# Reading a minibinder interface on a polyketide cyclase

The starting design is a 71-residue, three-helix minibinder modelled against a polyketide cyclase from Actinomycetes. Every structure and binding effect here is a prediction, since none of these binders has been made or tested.

Target sequence: MIEVTRTAKAAPERVWALLSDIEKWPALLPTFNQITRLDGTGPIGIGTKFDVRQPGLPKAVYQITDWEPGKLFTWQSQAPGVVTTASHRVEPTADGTRIVLTLDWTGPLARISTLLLGRKARRYVSSEAEHIAQAAEDGEGTD

Starting binder: MSLRERKRRKINAILYELALDELEIYKAAGRRHGVSAETAFVEGLLNDDQREKVKRAVAEAQARIRAVENA

Predicted structure:
Amino acid sequence: MIEVTRTAKAAPERVWALLSDIEKWPALLPTFNQITRLDGTGPIGIGTKFDVRQPGLPKAVYQITDWEPGKLFTWQSQAPGVVTTASHRVEPTADGTRIVLTLDWTGPLARISTLLLGRKARRYVSSEAEHIAQAAEDGEGTD
Amino acid sequence: MSLRERKRRKINAILYELALDELEIYKAAGRRHGVSAETAFVEGLLNDDQREKVKRAVAEAQARIRAVENA
Repeated sequence: MIEVTRTAKAAPERVWALLSDIEKWPALLPTFNQITRLDGTGPIGIGTKFDVRQPGLPKAVYQITDWEPGKLFTWQSQAPGVVTTASHRVEPTADGTRIVLTLDWTGPLARISTLLLGRKARRYVSSEAEHIAQAAEDGEGTD
Repeated sequence: MSLRERKRRKINAILYELALDELEIYKAAGRRHGVSAETAFVEGLLNDDQREKVKRAVAEAQARIRAVENA
């Protein structure tokens, strides 16, 4: 399991607003080429699906499996023999926010995903945490 | 070390062996297409025979895991 923690000197509500605005990730995060919502325009919640395209990773459909506004969301992608599970947590701190991003592969093909993609996935998750933190901190300025 | 921990270690070893077997299959697919094993994995470049080999390797690993769990 990959776990990355990044602190941000920004309000947890601002960090959550950036993190939960999933369709805007390609404009904010260099590790996403395209995200397309597959199931209409209502509020995001458990069951909402996204077609996700990332450079150098297999194409994937992610479905929200846990949605706790202001705190956490988790989504999963199903492929033959492997489930990818990613969690996105926002935790208040004395000076701002702690961002906790995780990625895990489970199933009989999980180990091959780790062998072939593990270093890239850790780099991508770290980049995502950093860019979210930076964007949140930039918005805390004089605007 | 507990029985549960010994079983977990055996199961992890089986899954790692499966991953190495799969890696060799993706390396072979990569050679056929002139790309790396990683690219063959990302782009799903297995032919039918290779997909069947992966299915068989998974089934054999699962049977071994069930045997460990039932011991």

Binder helix 1 lies along a target loop and the helix that follows it. N12 hydrogen-bonds to target R111, and L15 and A19 rest against the same arginine. L18 meets target P108, E22 covers target L109 and I112, and L23 touches target I112 and L116.

On binder helix 2, E38 lies against target L117 and forms a salt bridge with target K120. F41 spans target I112, S113, L116 and L117, while V42 meets a second target loop at G56, L57 and P58. From helix 3, binder V58 reaches target P108.

Each variant edits the best design so far, called the parent, and is compared with it.

## Contacts from helices 1 and 2

Problem: How does N12R + A37L compare with the starting design?

Solution: It ranks worse. R12 loses the hydrogen bond to target R111, and L15 shifts from that arginine to target P108. L37 makes fuller contact with target L116 than alanine does. Repulsion between the two arginines may outweigh that added packing, and the starting design remains the parent.

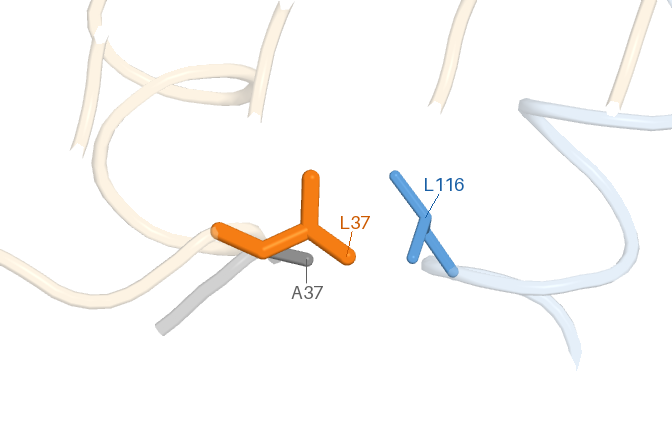
A37L beside target L116, with the old side chain in gray, the new one in orange and target residues in blue. Throughout, dashed lines are the polar contacts of just the one model drawn; some don't hold up in repeat predictions, and the text doesn't count them.

Problem: What does Y16V + E22D + E38N do?

Solution: Computed binding goes down sharply, and no reliable pose emerges. In the parent, Y16 only grazes target R111, but both glutamates pack against the target. Shortening them may cost those contacts, and neutral N38 cannot form a salt bridge with target K120.

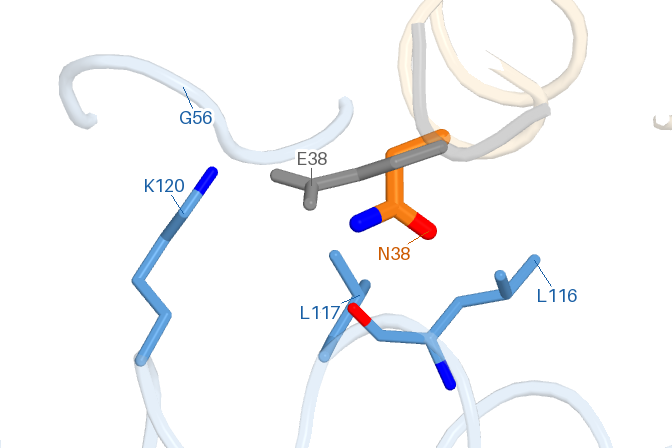
E38N near target L117 and K120, with the variant laid onto the parent's pose.

Problem: How do three helix 2 edits, E38R + F41I + V42W, fare?

Solution: The variant scores far below the parent, and its placement is uncertain. Arginine puts positive charge where glutamate pairs with target K120, isoleucine has less reach than the F41 ring, and tryptophan may crowd the target's G56–P58 loop. Any of these could contribute.

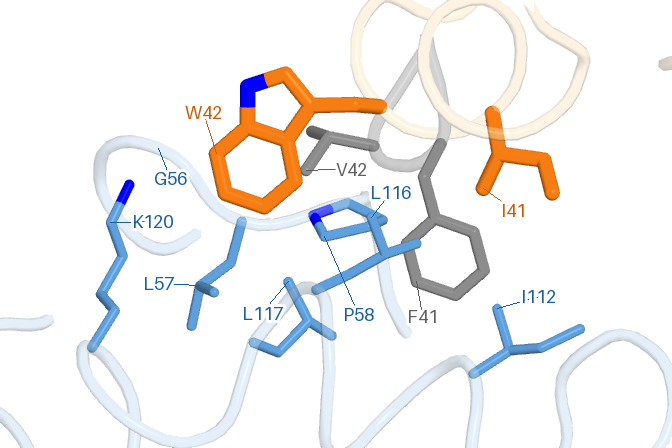
V42W and F41I near target G56, L57, P58, L116 and L117.

Problem: What is the effect of L18R + L20E on helix 1?

Solution: The pair is predicted to be very harmful. L18 packs against target P108, whereas R18 only skims target P108 and L109. Position 20 has no lasting target contact before or after. A charge probably suits this nonpolar patch poorly, though L20E could also disturb the binder's own fold.

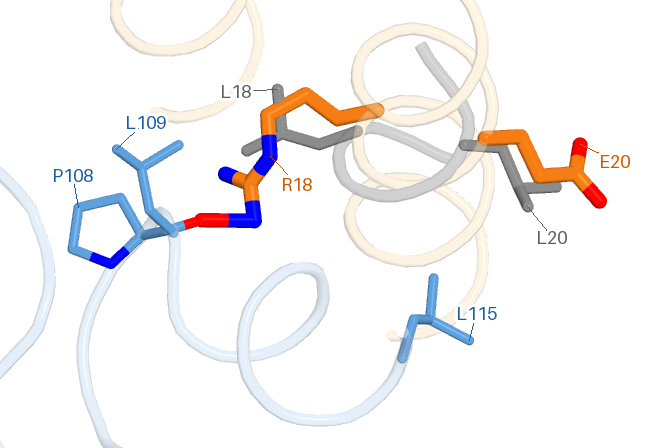
L18R and L20E with target P108, L109 and L115.

## Positions facing target I112 and its neighbors

Problem: Where does E22Q + L23I + E38P rank?

Solution: It ranks worse. Q22 keeps target I112 but loses L109, and binder L18 and V58 both leave target P108. P38 touches target L116 but gives up the salt bridge to K120. I23 adds target L115, which seems too little to offset these losses.

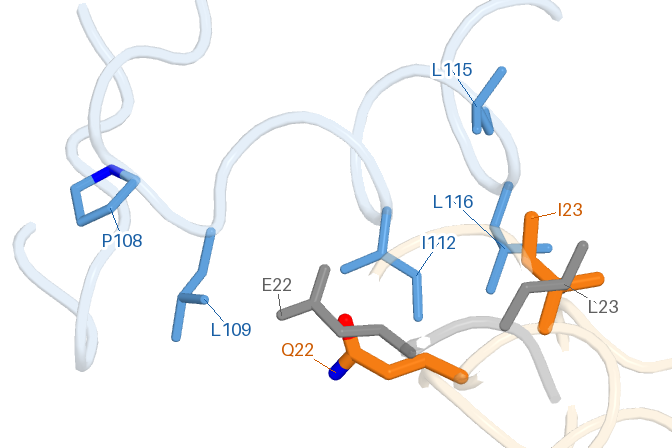
L23I and E22Q beside target L109, I112, L115 and L116.

Problem: What follows from L18I + E22D + V58T?

Solution: Computed binding goes down. I18 no longer holds target P108, and the shorter D22 reaches target I112 but not L109. T58 still touches target P108. Thinner coverage of this loop is a plausible cause, and even a leucine isomer may be the wrong shape at 18.

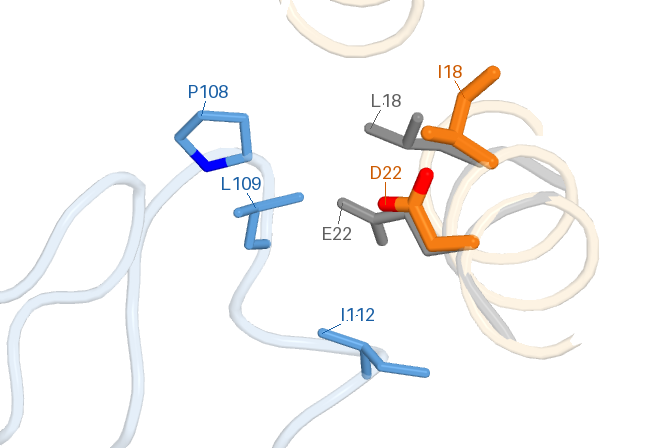
E22D and L18I near target P108, L109 and I112.

Problem: How does E38Y + F41V compare?

Solution: It ranks far worse and cannot be placed with confidence. Tyrosine lacks the charge that pairs with target K120, and valine is probably too short to cover the target surface under F41. The two effects cannot be separated.

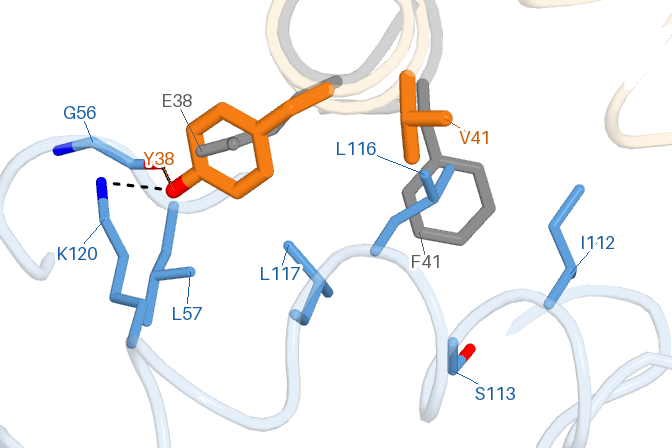
E38Y and F41V near target I112, L116, L117 and K120.

Problem: What happens with Y26M + E38G?

Solution: The variant scores far below the parent, with no dependable pose. Y26 has no stable target contact to lose, so suspicion falls on E38G. Glycine removes the side chain that meets target L117 and K120, and may also loosen helix 2.

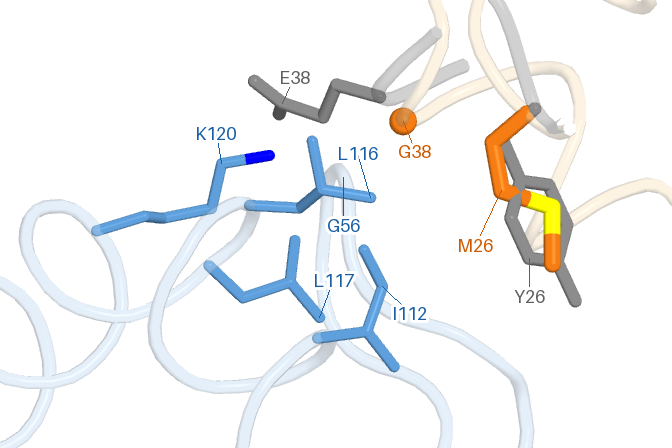
E38G and Y26M with target I112, L117 and K120, the variant overlaid on the parent's pose.

## The target helix from R111 to K120

Problem: What does N12D + Y16D + R56E do?

Solution: It is predicted to be helpful, and becomes the parent. D12 replaces the hydrogen bond to target R111 with a salt bridge and packing. D16 forms another salt bridge where tyrosine only brushes that arginine. Binder position 56, on helix 3, makes no steady target contact either way. Charge pairing likely explains the gain, though no edit is tested alone.

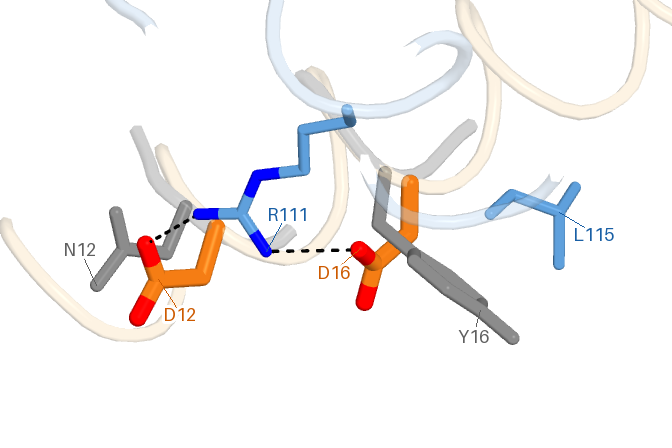
N12D and Y16D beside target R111 and L115.

Problem: How does Y26R + E38R + V42L fare against this parent?

Solution: Computed binding goes down steeply, leaving no trustworthy pose. Y26 only grazes target I112 in the parent, so the other edits have more to disrupt. R38 may repel target K120, and leucine may fit the target's G56–P58 loop less well than compact valine.

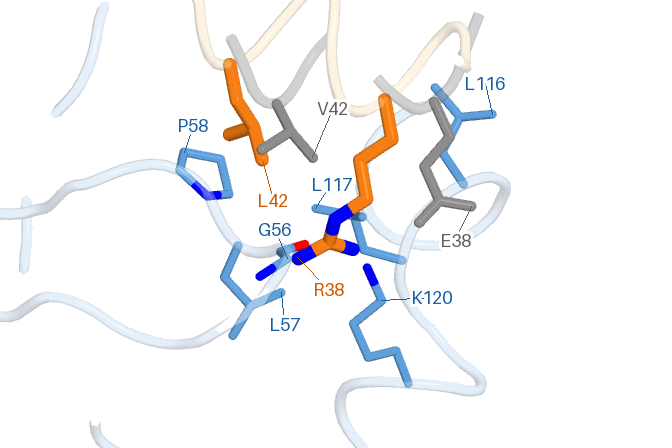
V42L and E38R near target G56, L57, P58 and K120, superimposed on the parent's pose.

Problem: What is the result of L18M + A19F?

Solution: The variant ranks far worse. M18 adds target L109 to P108, and F19 extends from target R111 to I112 and L115. Meanwhile binder V58 leaves target P108, and D12 and E38 lose some packing. The contacts do not clearly explain so large a drop, although the rigid ring may shift how helix 1 sits.

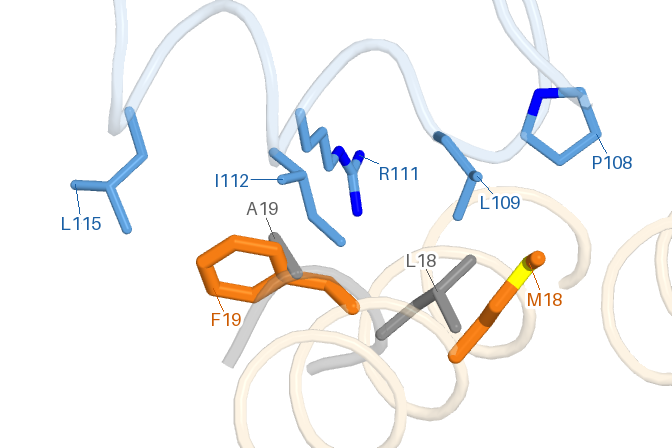
A19F and L18M against target P108, L109, R111, I112 and L115.

Problem: Where does L23M + Y26F land?

Solution: It ranks about level with the parent, which is kept. M23 reaches target L115 and L116 as well as I112, while binder F41 loses target I112. F26, like the tyrosine, only skims that residue. The packing seems to be redistributed without a net gain.

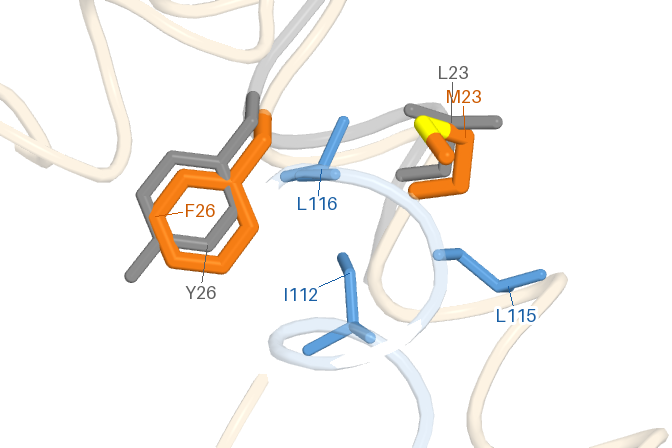
L23M and Y26F near target I112, L115 and L116.

## The two target loops and the helix beside them

Problem: What does E22V + Q62L do?

Solution: The variant scores above the parent and takes its place. V22 keeps target L109 and I112 without holding a charge against them. On helix 3, L62 packs against target P108, which glutamine only grazes. Binder L18 and V58 also gain target L109, though D12 and E38 lose some packing. A more complete nonpolar cluster probably helps, but the credit belongs to the pair.

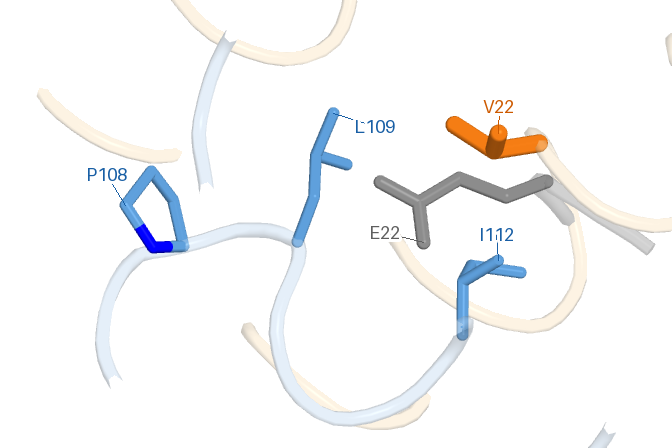
E22V beside target P108, L109 and I112.

Problem: How does L23M + F41D + L62Q compare?

Solution: It ranks worse, and the binder adopts a different pose. D41 keeps none of phenylalanine's target contacts. M23 moves from target L116 to P108 and L109, while Q62 moves from target P108 to L116. Placing a charge in the nonpolar center plausibly drives the rearrangement.

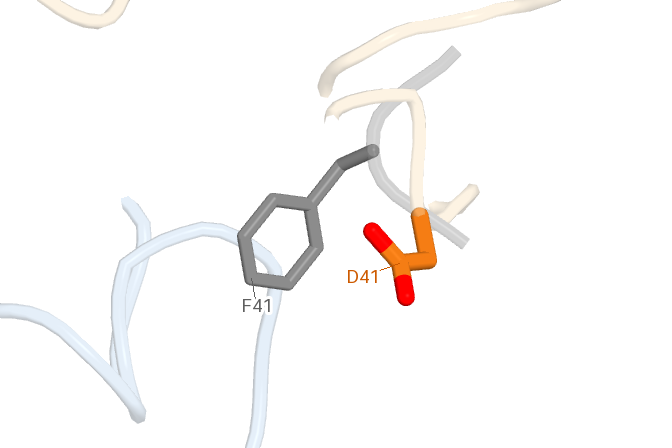
F41D with the parent laid onto the new pose, where no target residue is close enough to be drawn.

Problem: What is the effect of V22I + V42P?

Solution: It is predicted to be very harmful, and the pose becomes uncertain. Isoleucine adds only a little bulk beside target L109 and I112. Proline seems the likelier problem, since it can distort helix 2 where V42 meets the target's G56–P58 loop.

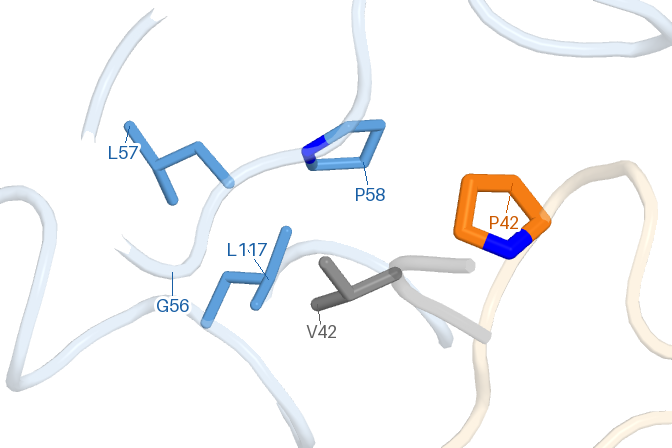
V42P near target G56, L57 and P58, with the variant placed on the parent's pose.

Problem: How does A19M + F41M fare?

Solution: The pair is predicted to be harmless, with no clear gain, so the parent stays. M19 adds target L115 to R111 and I112. M41 keeps target L116 and L117 but loses I112 and S113. Flexible methionine may fit both sites, or a gain at one may mask a loss at the other.

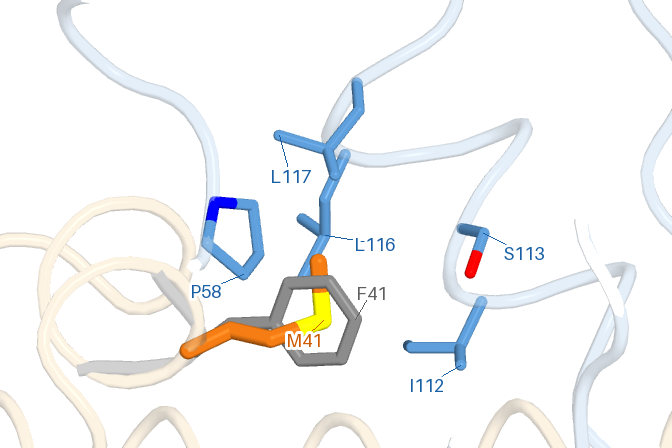
F41M beside target I112, S113, L116 and L117.

Problem: What comes of D12E + L18E + V22F?

Solution: Computed binding goes down by a wide margin. E12 keeps the charge but loses the salt bridge to target R111, suggesting that length matters too. E18 gives up target P108 and L109. F22 adds target P108, but binder V58 leaves it, so the ring may be crowding the cluster.

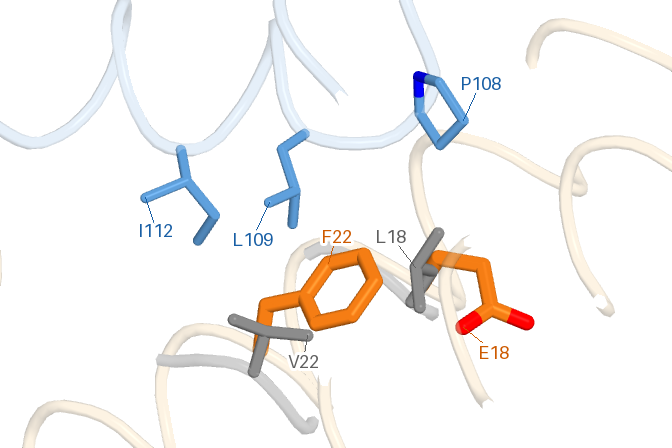
V22F and L18E near target P108, L109 and I112.

Problem: Where does V22Q + E43R rank?

Solution: It scores below the parent. Q22 still touches target L109 and I112, although binder A19 loses I112. Position 43 has no lasting target contact in either form. A polar amide probably suits these nonpolar neighbors less well than valine, but an indirect effect of R43 remains possible.

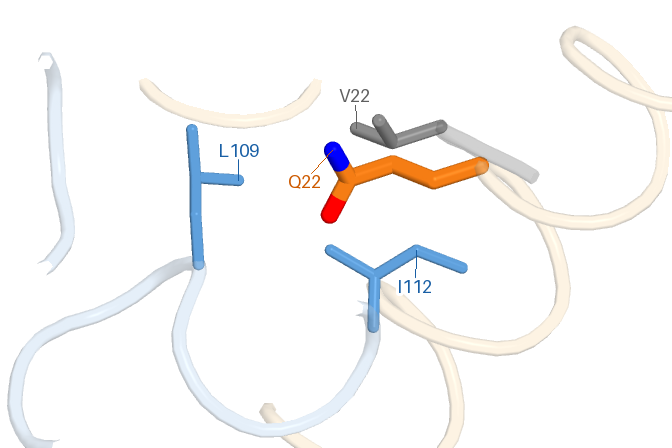
V22Q beside target L109 and I112.

## The whole interface

The best design carries N12D + Y16D + R56E and E22V + Q62L. It ranks far better than the start, and its interface is predicted with confidence.

Final binder: MSLRERKRRKIDAILDELALDVLEIYKAAGRRHGVSAETAFVEGLLNDDQREKVKEAVAEALARIRAVENA

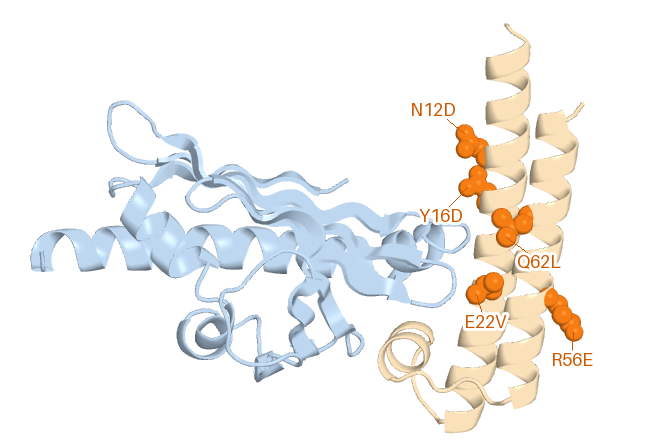
The final complex, with the target in pale blue, the binder in pale orange and the side chains that differ from the start as orange spheres.

## What this target wants from a binder

The predictions favor a nonpolar center with acidic residues at its edges. Because edits always come in groups, preferences at single positions are inferences.

At one edge, aspartates at binder positions 12 and 16 pair with target R111, while L15 and A19 pack against it. At the other, binder E38 pairs with target K120. Every variant that replaces E38 ranks worse.

Around target P108, L109 and I112, the predictions favor binder L18, V22, V58 and L62. Leucine at 18 and valine at 42, which meets the target's G56–P58 loop, are both worth keeping, since no variant replacing either matches its parent. Position 41 calls for a large nonpolar side chain over target L116 and L117, with L23 alongside. Methionine appears tolerable at 19, 23 and 41 in some combinations, without a predicted gain.

The predictions argue against arginine facing target R111 or K120, charges at binder positions 18 and 41, polar side chains at 22, aromatic rings at 19, 22 and 42, and proline or glycine in the contact stretch of helix 2. Touching more of the target does not by itself raise computed binding.